# Mutating a minibinder against a carboxymuconolactone decarboxylase family protein

The target is a carboxymuconolactone decarboxylase family protein from Alphaproteobacteria.

Target sequence: MSERLDYNRVAPAGAKALGGVYGYVMQSGLPVTLVTLVYLRVSQINNCAYCLDMHTRDLLKAGVKIEKLALVQAWAEAGNLFDERERAALAWAETVTRVAETNVPDDAYRAARRVFNERELVDLTIAISLMNAYNRMSISFRKTPQAVLESAA

Starting binder: MTLAERLREYFEEGGYTNVEDDTIDSIVDKFEFFGVYDPDDDDYDDDDLDVMFRVARRYLPVRLRYLRRRR

In silico complex, binder last:
Amino acid sequence: MSERLDYNRVAPAGAKALGGVYGYVMQSGLPVTLVTLVYLRVSQINNCAYCLDMHTRDLLKAGVKIEKLALVQAWAEAGNLFDERERAALAWAETVTRVAETNVPDDAYRAARRVFNERELVDLTIAISLMNAYNRMSISFRKTPQAVLESAA
Amino acid sequence: MTLAERLREYFEEGGYTNVEDDTIDSIVDKFEFFGVYDPDDDDYDDDDLDVMFRVARRYLPVRLRYLRRRR
């Protein structure tokens, strides 16, 4: 697996603009672990190897147990392993990521609003959109996961 | 100074001592990935650095007892 283009070097101003959104989300008041779980779920849906590696390592470093990590892709069957806000955020992340298939229906919106206020839901949707963008950049330009680099050494 | 060295100084000044090098390196890797920091470009100002420091603090794995030493 070889990288195609280093997009951060080819278009640094564009990369910095996306980084500004990353900084906004990190300062939004949403809990970092909640956002990182959402990032992982988005990355699973989009099959982004680089982002899967990164977010998994981040969640382990944050103290999330391997059992919980393994069940993020199947959170709906995982009971109280995911709390109410985590379940709502993961459900929202799925329908927003699959927007072309789901059209983000009214019942999904109402379910999200029962848990998140207006600002929280908009910021969460920004976070979901951002990770979709990074998944697309990483996949399109074949960014090599750190785990793959280490296995080749 | 590298960003890793600046982060160590920032954390120490804030009372976060003994932050592991692996934690700092992970933060730097994320900032490079997300395009927040480019080690080959010094076109960021003090406001950019302040944002980086505030975001980096959000990644600390443990709230250390040493926070009270800043009082």

All structures and binding outcomes here are computer predictions, not measurements.

## The second helix and the loop after it

Modelling threonine in place of the binder's Phe33 suggested poorer binding than the starting design, the initial reference. The phenyl ring had rested against the target's Tyr50, Cys51, Met54, Tyr134 and Lys143. Threonine hydrogen-bonded to Tyr50 and, through a backbone contact, to Asn8, but kept only the packing with Tyr50 and Met54. The new bonds apparently could not replace the ring's broad coverage.

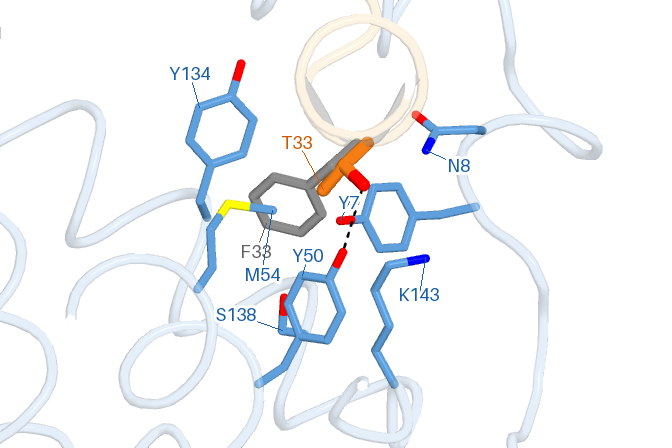
Threonine (orange) in place of Phe33 (gray), with target residues in blue, including Tyr50, Met54 and Tyr134. These views use one predicted model apiece and draw its polar contacts as dashes; a bond that most other predictions lack is treated as absent in the text.

Swapping in lysine for Phe34, glutamine for Gly35, valine for Arg54 and glutamine for Tyr59 made the binder far weaker in prediction. No reliable bound arrangement emerged. Phe34 had nestled among the target's Tyr22, Met54, Met131 and Tyr134, an awkward setting for a charge. Arg54 and Tyr59 had hydrogen-bonded to target Gln27 and Tyr22, respectively. This step could not apportion the loss.

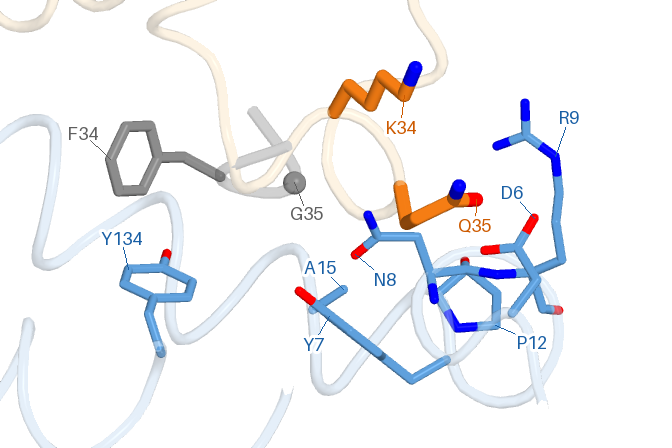
Lysine in place of Phe34 and glutamine in place of Gly35, overlaid on the earlier pose near target Asn8, Ala15 and Tyr134.

For alanine in place of Ser26, leucine in place of Lys30, tryptophan in place of Phe33 and isoleucine in place of Phe34, the computed verdict was much weaker binding. The model could not place this binder with confidence. Ser26 had touched target Lys61, and Lys30 had formed a salt bridge with target Asp58. Losing that bridge or reshaping either aromatic could have been responsible.

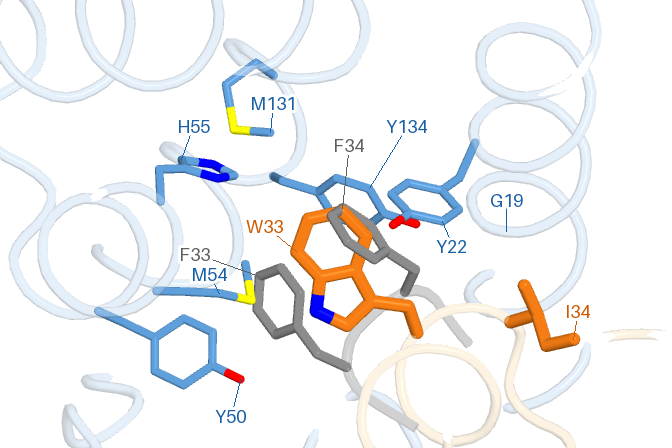
Tryptophan in place of Phe33 and isoleucine in place of Phe34, near target Tyr22, Tyr50, Met54 and Tyr134.

The effect of glutamine in place of Val36 was a large drop in predicted binding, with no dependable pose. This loop valine had lain against the target's Gly19 and Tyr22. Glycine leaves a flat patch on a helix, which probably suits a nonpolar cover better than an amide needing hydrogen-bond partners.

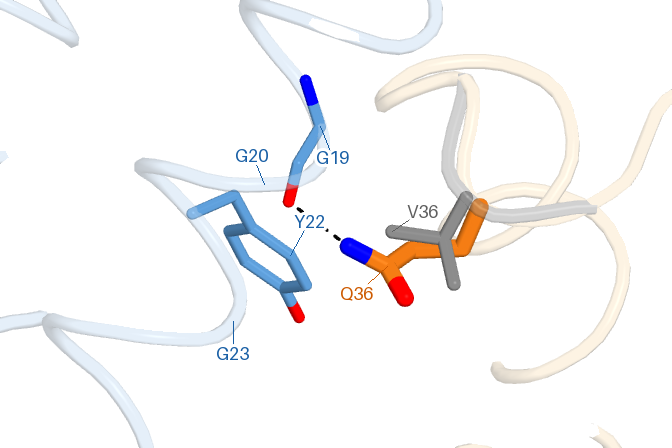
Glutamine in place of Val36, beside target Gly19, Tyr22 and Gly23.

## Around target Tyr22 and its neighbours

When histidine was introduced in place of Val55, in the binder's third helix, the modelled complex was far weaker. Its geometry became uncertain. Valine had fitted against target Tyr22, Met26 and Gln27, where a rigid, polar ring may be hard to accommodate.

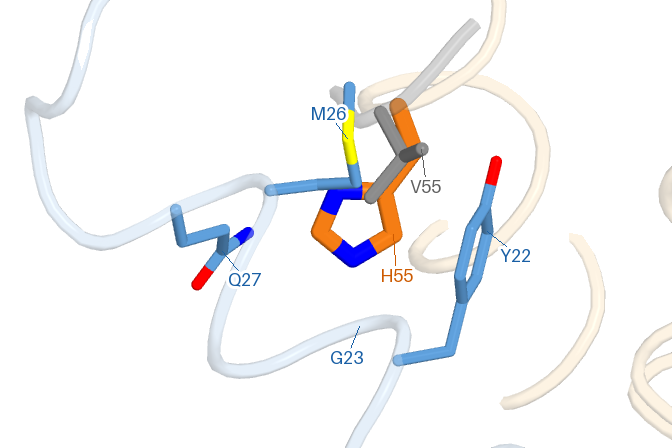
Histidine in place of Val55, facing target Tyr22, Met26 and Gln27.

Evaluating glutamine in place of Gly35, now alone, pointed to much poorer predicted binding and gave no trustworthy pose. Glycine had only grazed the target's Asn8, Ala15 and Lys16, so lost contacts explained little. A side chain may crowd the target here, or the loop may need glycine's backbone freedom.

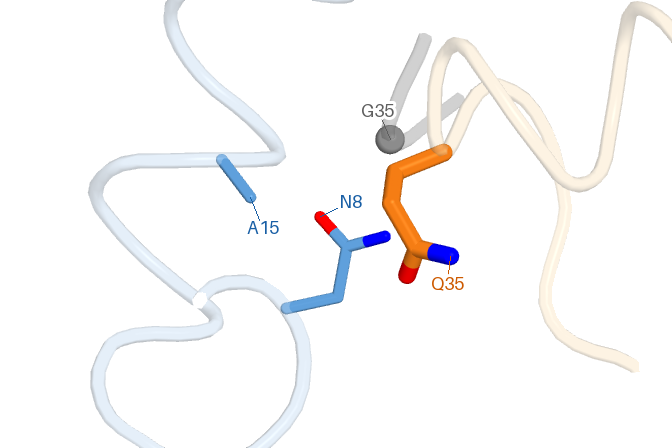
Glutamine in place of Gly35, near target Asn8 and Ala15.

With aspartate in place of Lys30, the binder ended up weaker in the model. No well-defined complex was found. Lysine had leaned on target Met54 and paired with target Asp58, so reversing its charge probably turned attraction into repulsion.

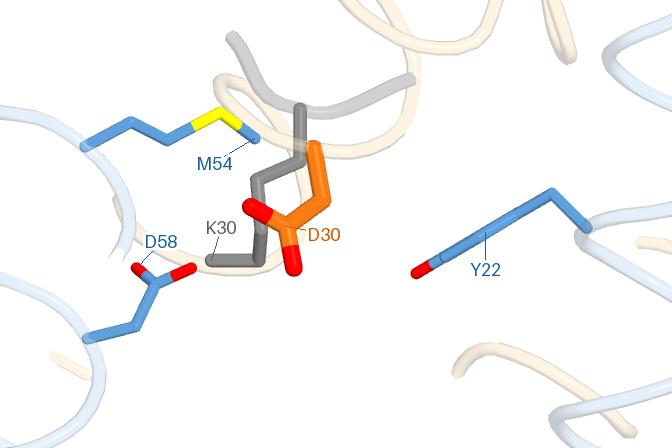
Aspartate in place of Lys30, near target Met54 and Asp58.

For proline in place of Glu32, methionine in place of Phe33, leucine in place of Phe34 and glycine in place of Asp48, the prediction was sharply weakened binding. The binder's position was left unresolved. Both rings were gone, as was Asp48's salt bridge to target Lys16. Proline might also have distorted the helix where Glu32 had made a backbone hydrogen bond with target Asn8. No single mutation could be blamed.

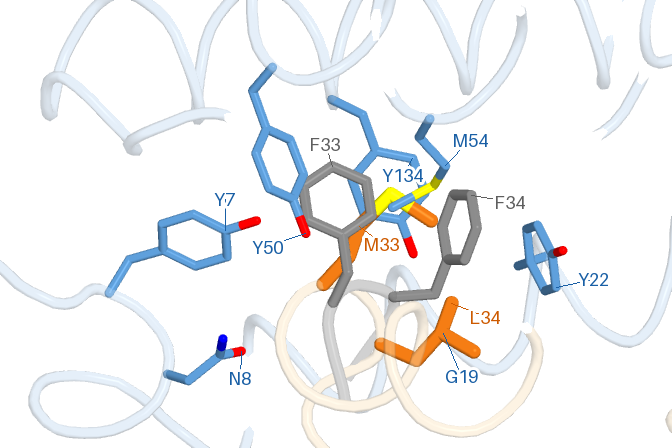
Methionine in place of Phe33 and leucine in place of Phe34, near target Tyr22, Tyr50, Met54 and Tyr134.

The effect of tyrosine in place of Phe34 was improved predicted binding, and this variant became the reference. Tyrosine kept the packing with target Tyr22, Met54, Met131 and Tyr134, along with the backbone hydrogen bonds to Gly19 and Tyr134. The site evidently tolerated a hydroxyl on the ring. The contacts did not explain the gain, since no new partner appeared and the binder's Lys30 lost touch with target Met54.

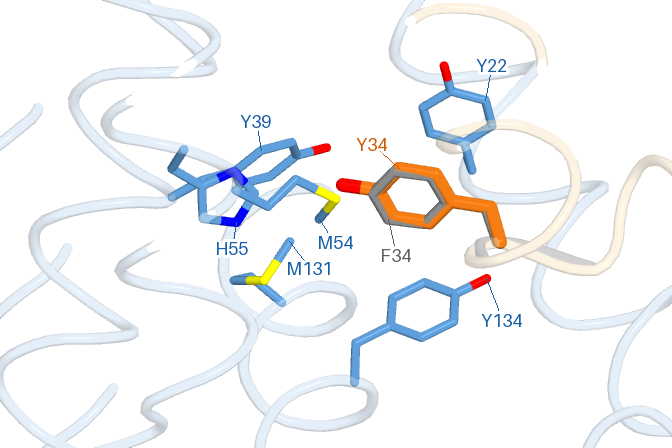
Tyrosine in place of Phe34, surrounded by target Tyr22, Tyr39, Met54, His55, Met131 and Tyr134.

## The loop and the outlying positions

When asparagine was introduced in place of the binder's Asp50, the predicted complex was essentially no different, and the reference stood. Neither residue made lasting contact with the target, so this charge seemed to matter little.

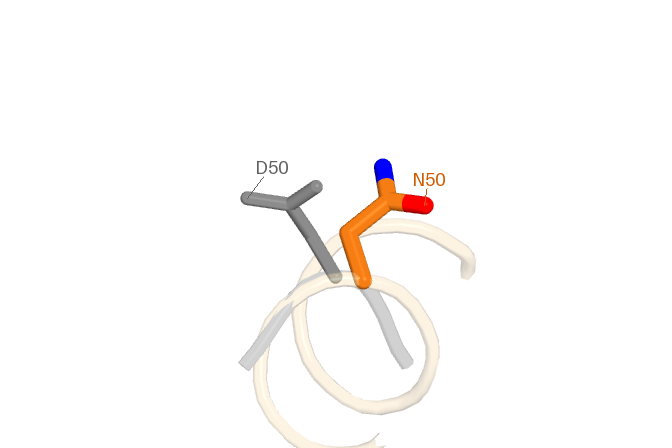
Asparagine in place of Asp50, with no target residue close enough to show.

Modelling lysine in place of Ala4, phenylalanine in place of Val36, glutamate in place of Asp48 and tyrosine in place of Leu49 suggested better binding. All four were carried into the new reference, alongside Tyr34. Phe36 still covered target Gly19 and Tyr22 and now reached Gly23, while the binder's Arg58 gained packing with target Met26. Glu48 only brushed target Lys16, giving up the salt bridge, and positions 4 and 49 stayed off the interface. A ring lying across two glycines was a plausible source of the gain, but it was never tested alone.

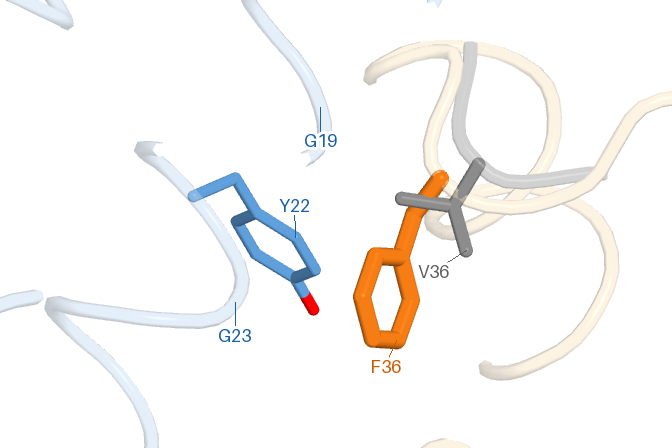
Phenylalanine in place of Val36, against target Gly19, Tyr22 and Gly23.

## The hydrophobic contacts and their edges

Swapping in serine for Phe33 left the binder weaker in prediction than the reference. Serine kept the backbone hydrogen bond with target Asn8 and added hydrogen bonds to Tyr50 and Lys143, but lost the ring's packing with Tyr50, Met54, Tyr134 and Lys143. A new salt bridge from the binder's Asp41 to target Lys16 did not make up the difference. As with threonine, polar contacts seemed a poor trade for buried surface.

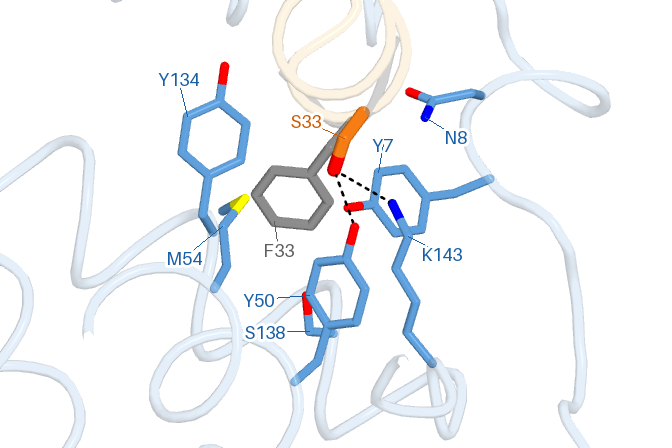
Serine in place of Phe33, near target Asn8, Tyr50 and Lys143.

For isoleucine in place of Val55, the computed verdict was roughly unchanged binding, so valine stayed. Isoleucine kept target Met26 and Gln27 and exchanged Tyr22 for Gly23, while the binder's Arg58 lost its packing with Met26. Set beside the histidine result, this suggested that the site accepts modest growth in a branched, nonpolar side chain.

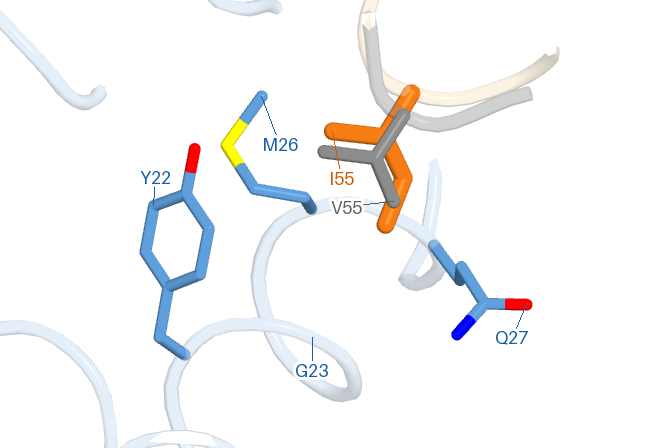
Isoleucine in place of Val55, facing target Tyr22, Gly23, Met26 and Gln27.

The effect of asparagine in place of Asp38 on predicted binding was negligible, and the mutation was not kept. Both loop residues merely skimmed target Pro12, which offers no charged partner.

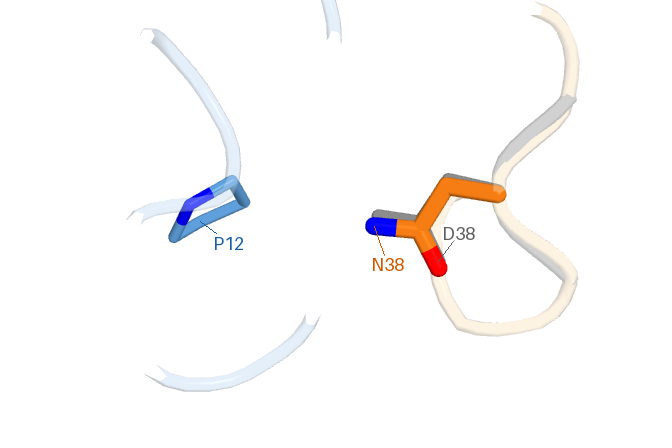
Asparagine in place of Asp38, near target Pro12.

When leucine was introduced in place of Phe31, the modelled complex was far weaker. Phenylalanine had packed against target Tyr22, whereas leucine made no persistent target contact. Being hydrophobic was apparently not enough. The ring's reach seemed necessary, and it may also have supported neighbouring binder side chains.

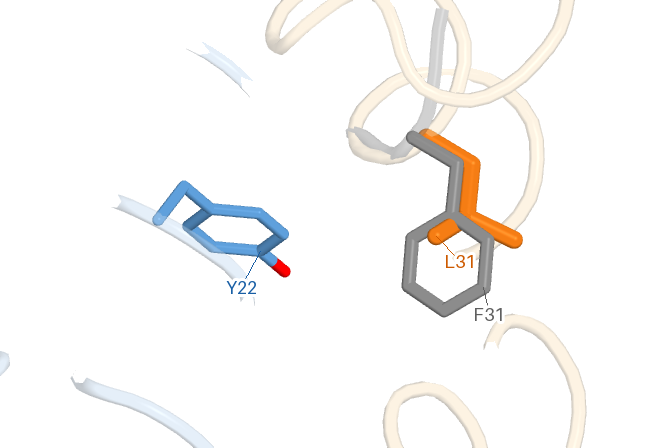
Leucine in place of Phe31, beside target Tyr22.

Modelling isoleucine in place of Leu7 suggested about the same binding, leaving the reference as it was. This position in the binder's first helix had no stable target contact with either residue.

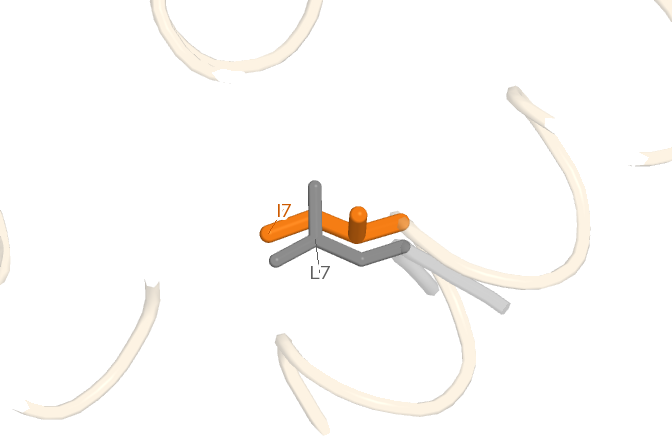
Isoleucine in place of Leu7, with no target residue close enough to show.

With threonine in place of Gly35, the binder ended up weaker in prediction. Threonine packed against target Asn8 and Ala15 and hydrogen-bonded to the Ala15 backbone. However, the binder's Glu32 lost its backbone hydrogen bond with Asn8, and Phe36 came away from target Gly19. As with glutamine, adding a side chain here seemed to disturb the surrounding fit.

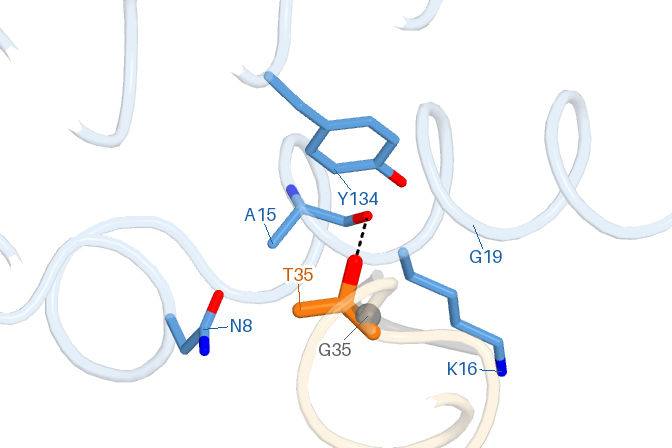
Threonine in place of Gly35, near target Asn8, Ala15 and Gly19.

## The interface as a whole

The best design carried Lys4, Tyr34, Phe36, Glu48 and Tyr49. It was predicted to bind far better than the starting design, with a confidently modelled interface.

Final binder: MTLKERLREYFEEGGYTNVEDDTIDSIVDKFEFYGFYDPDDDDYDDDEYDVMFRVARRYLPVRLRYLRRRR

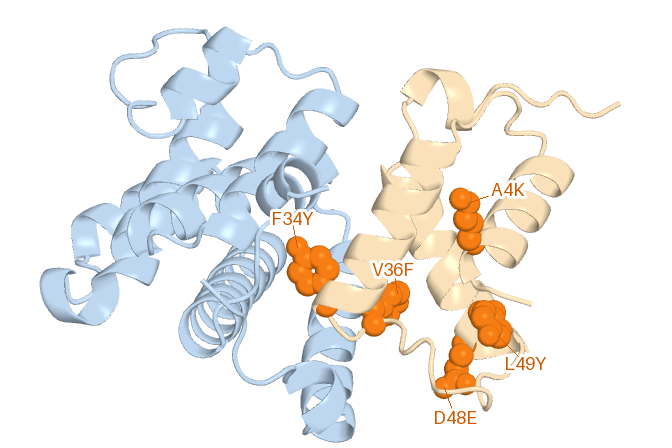
The final complex, with the target pale blue, the binder pale orange and side chains differing from the start as orange spheres.

The predictions favor a cluster of aromatic binder residues: Phe31 against target Tyr22, Phe33 over Tyr50, Met54, Tyr134 and Lys143, and tyrosine at 34 among Tyr22, Met54, Met131 and Tyr134. They favor glycine at binder position 35 and a nonpolar residue at 36, possibly best a phenylalanine spanning target Gly19 and Gly23. Binder position 55 suits valine or isoleucine, and Lys30 complements target Asp58. The binder's Asp40, Arg58 and Tyr59 also held contacts, with target Arg9 and the stretch from Tyr22 to Val32, although none was tested alone.

The predictions disfavor small polar residues at binder position 33, leucine at 31, a negative charge at 30, added side chains at 35, glutamine at 36 and histidine at 55. Conservative changes at 7, 38 and 50 made little difference. Overall, they favor close-fitting rings and nonpolar packing over extra hydrogen bonds gained at the expense of that fit.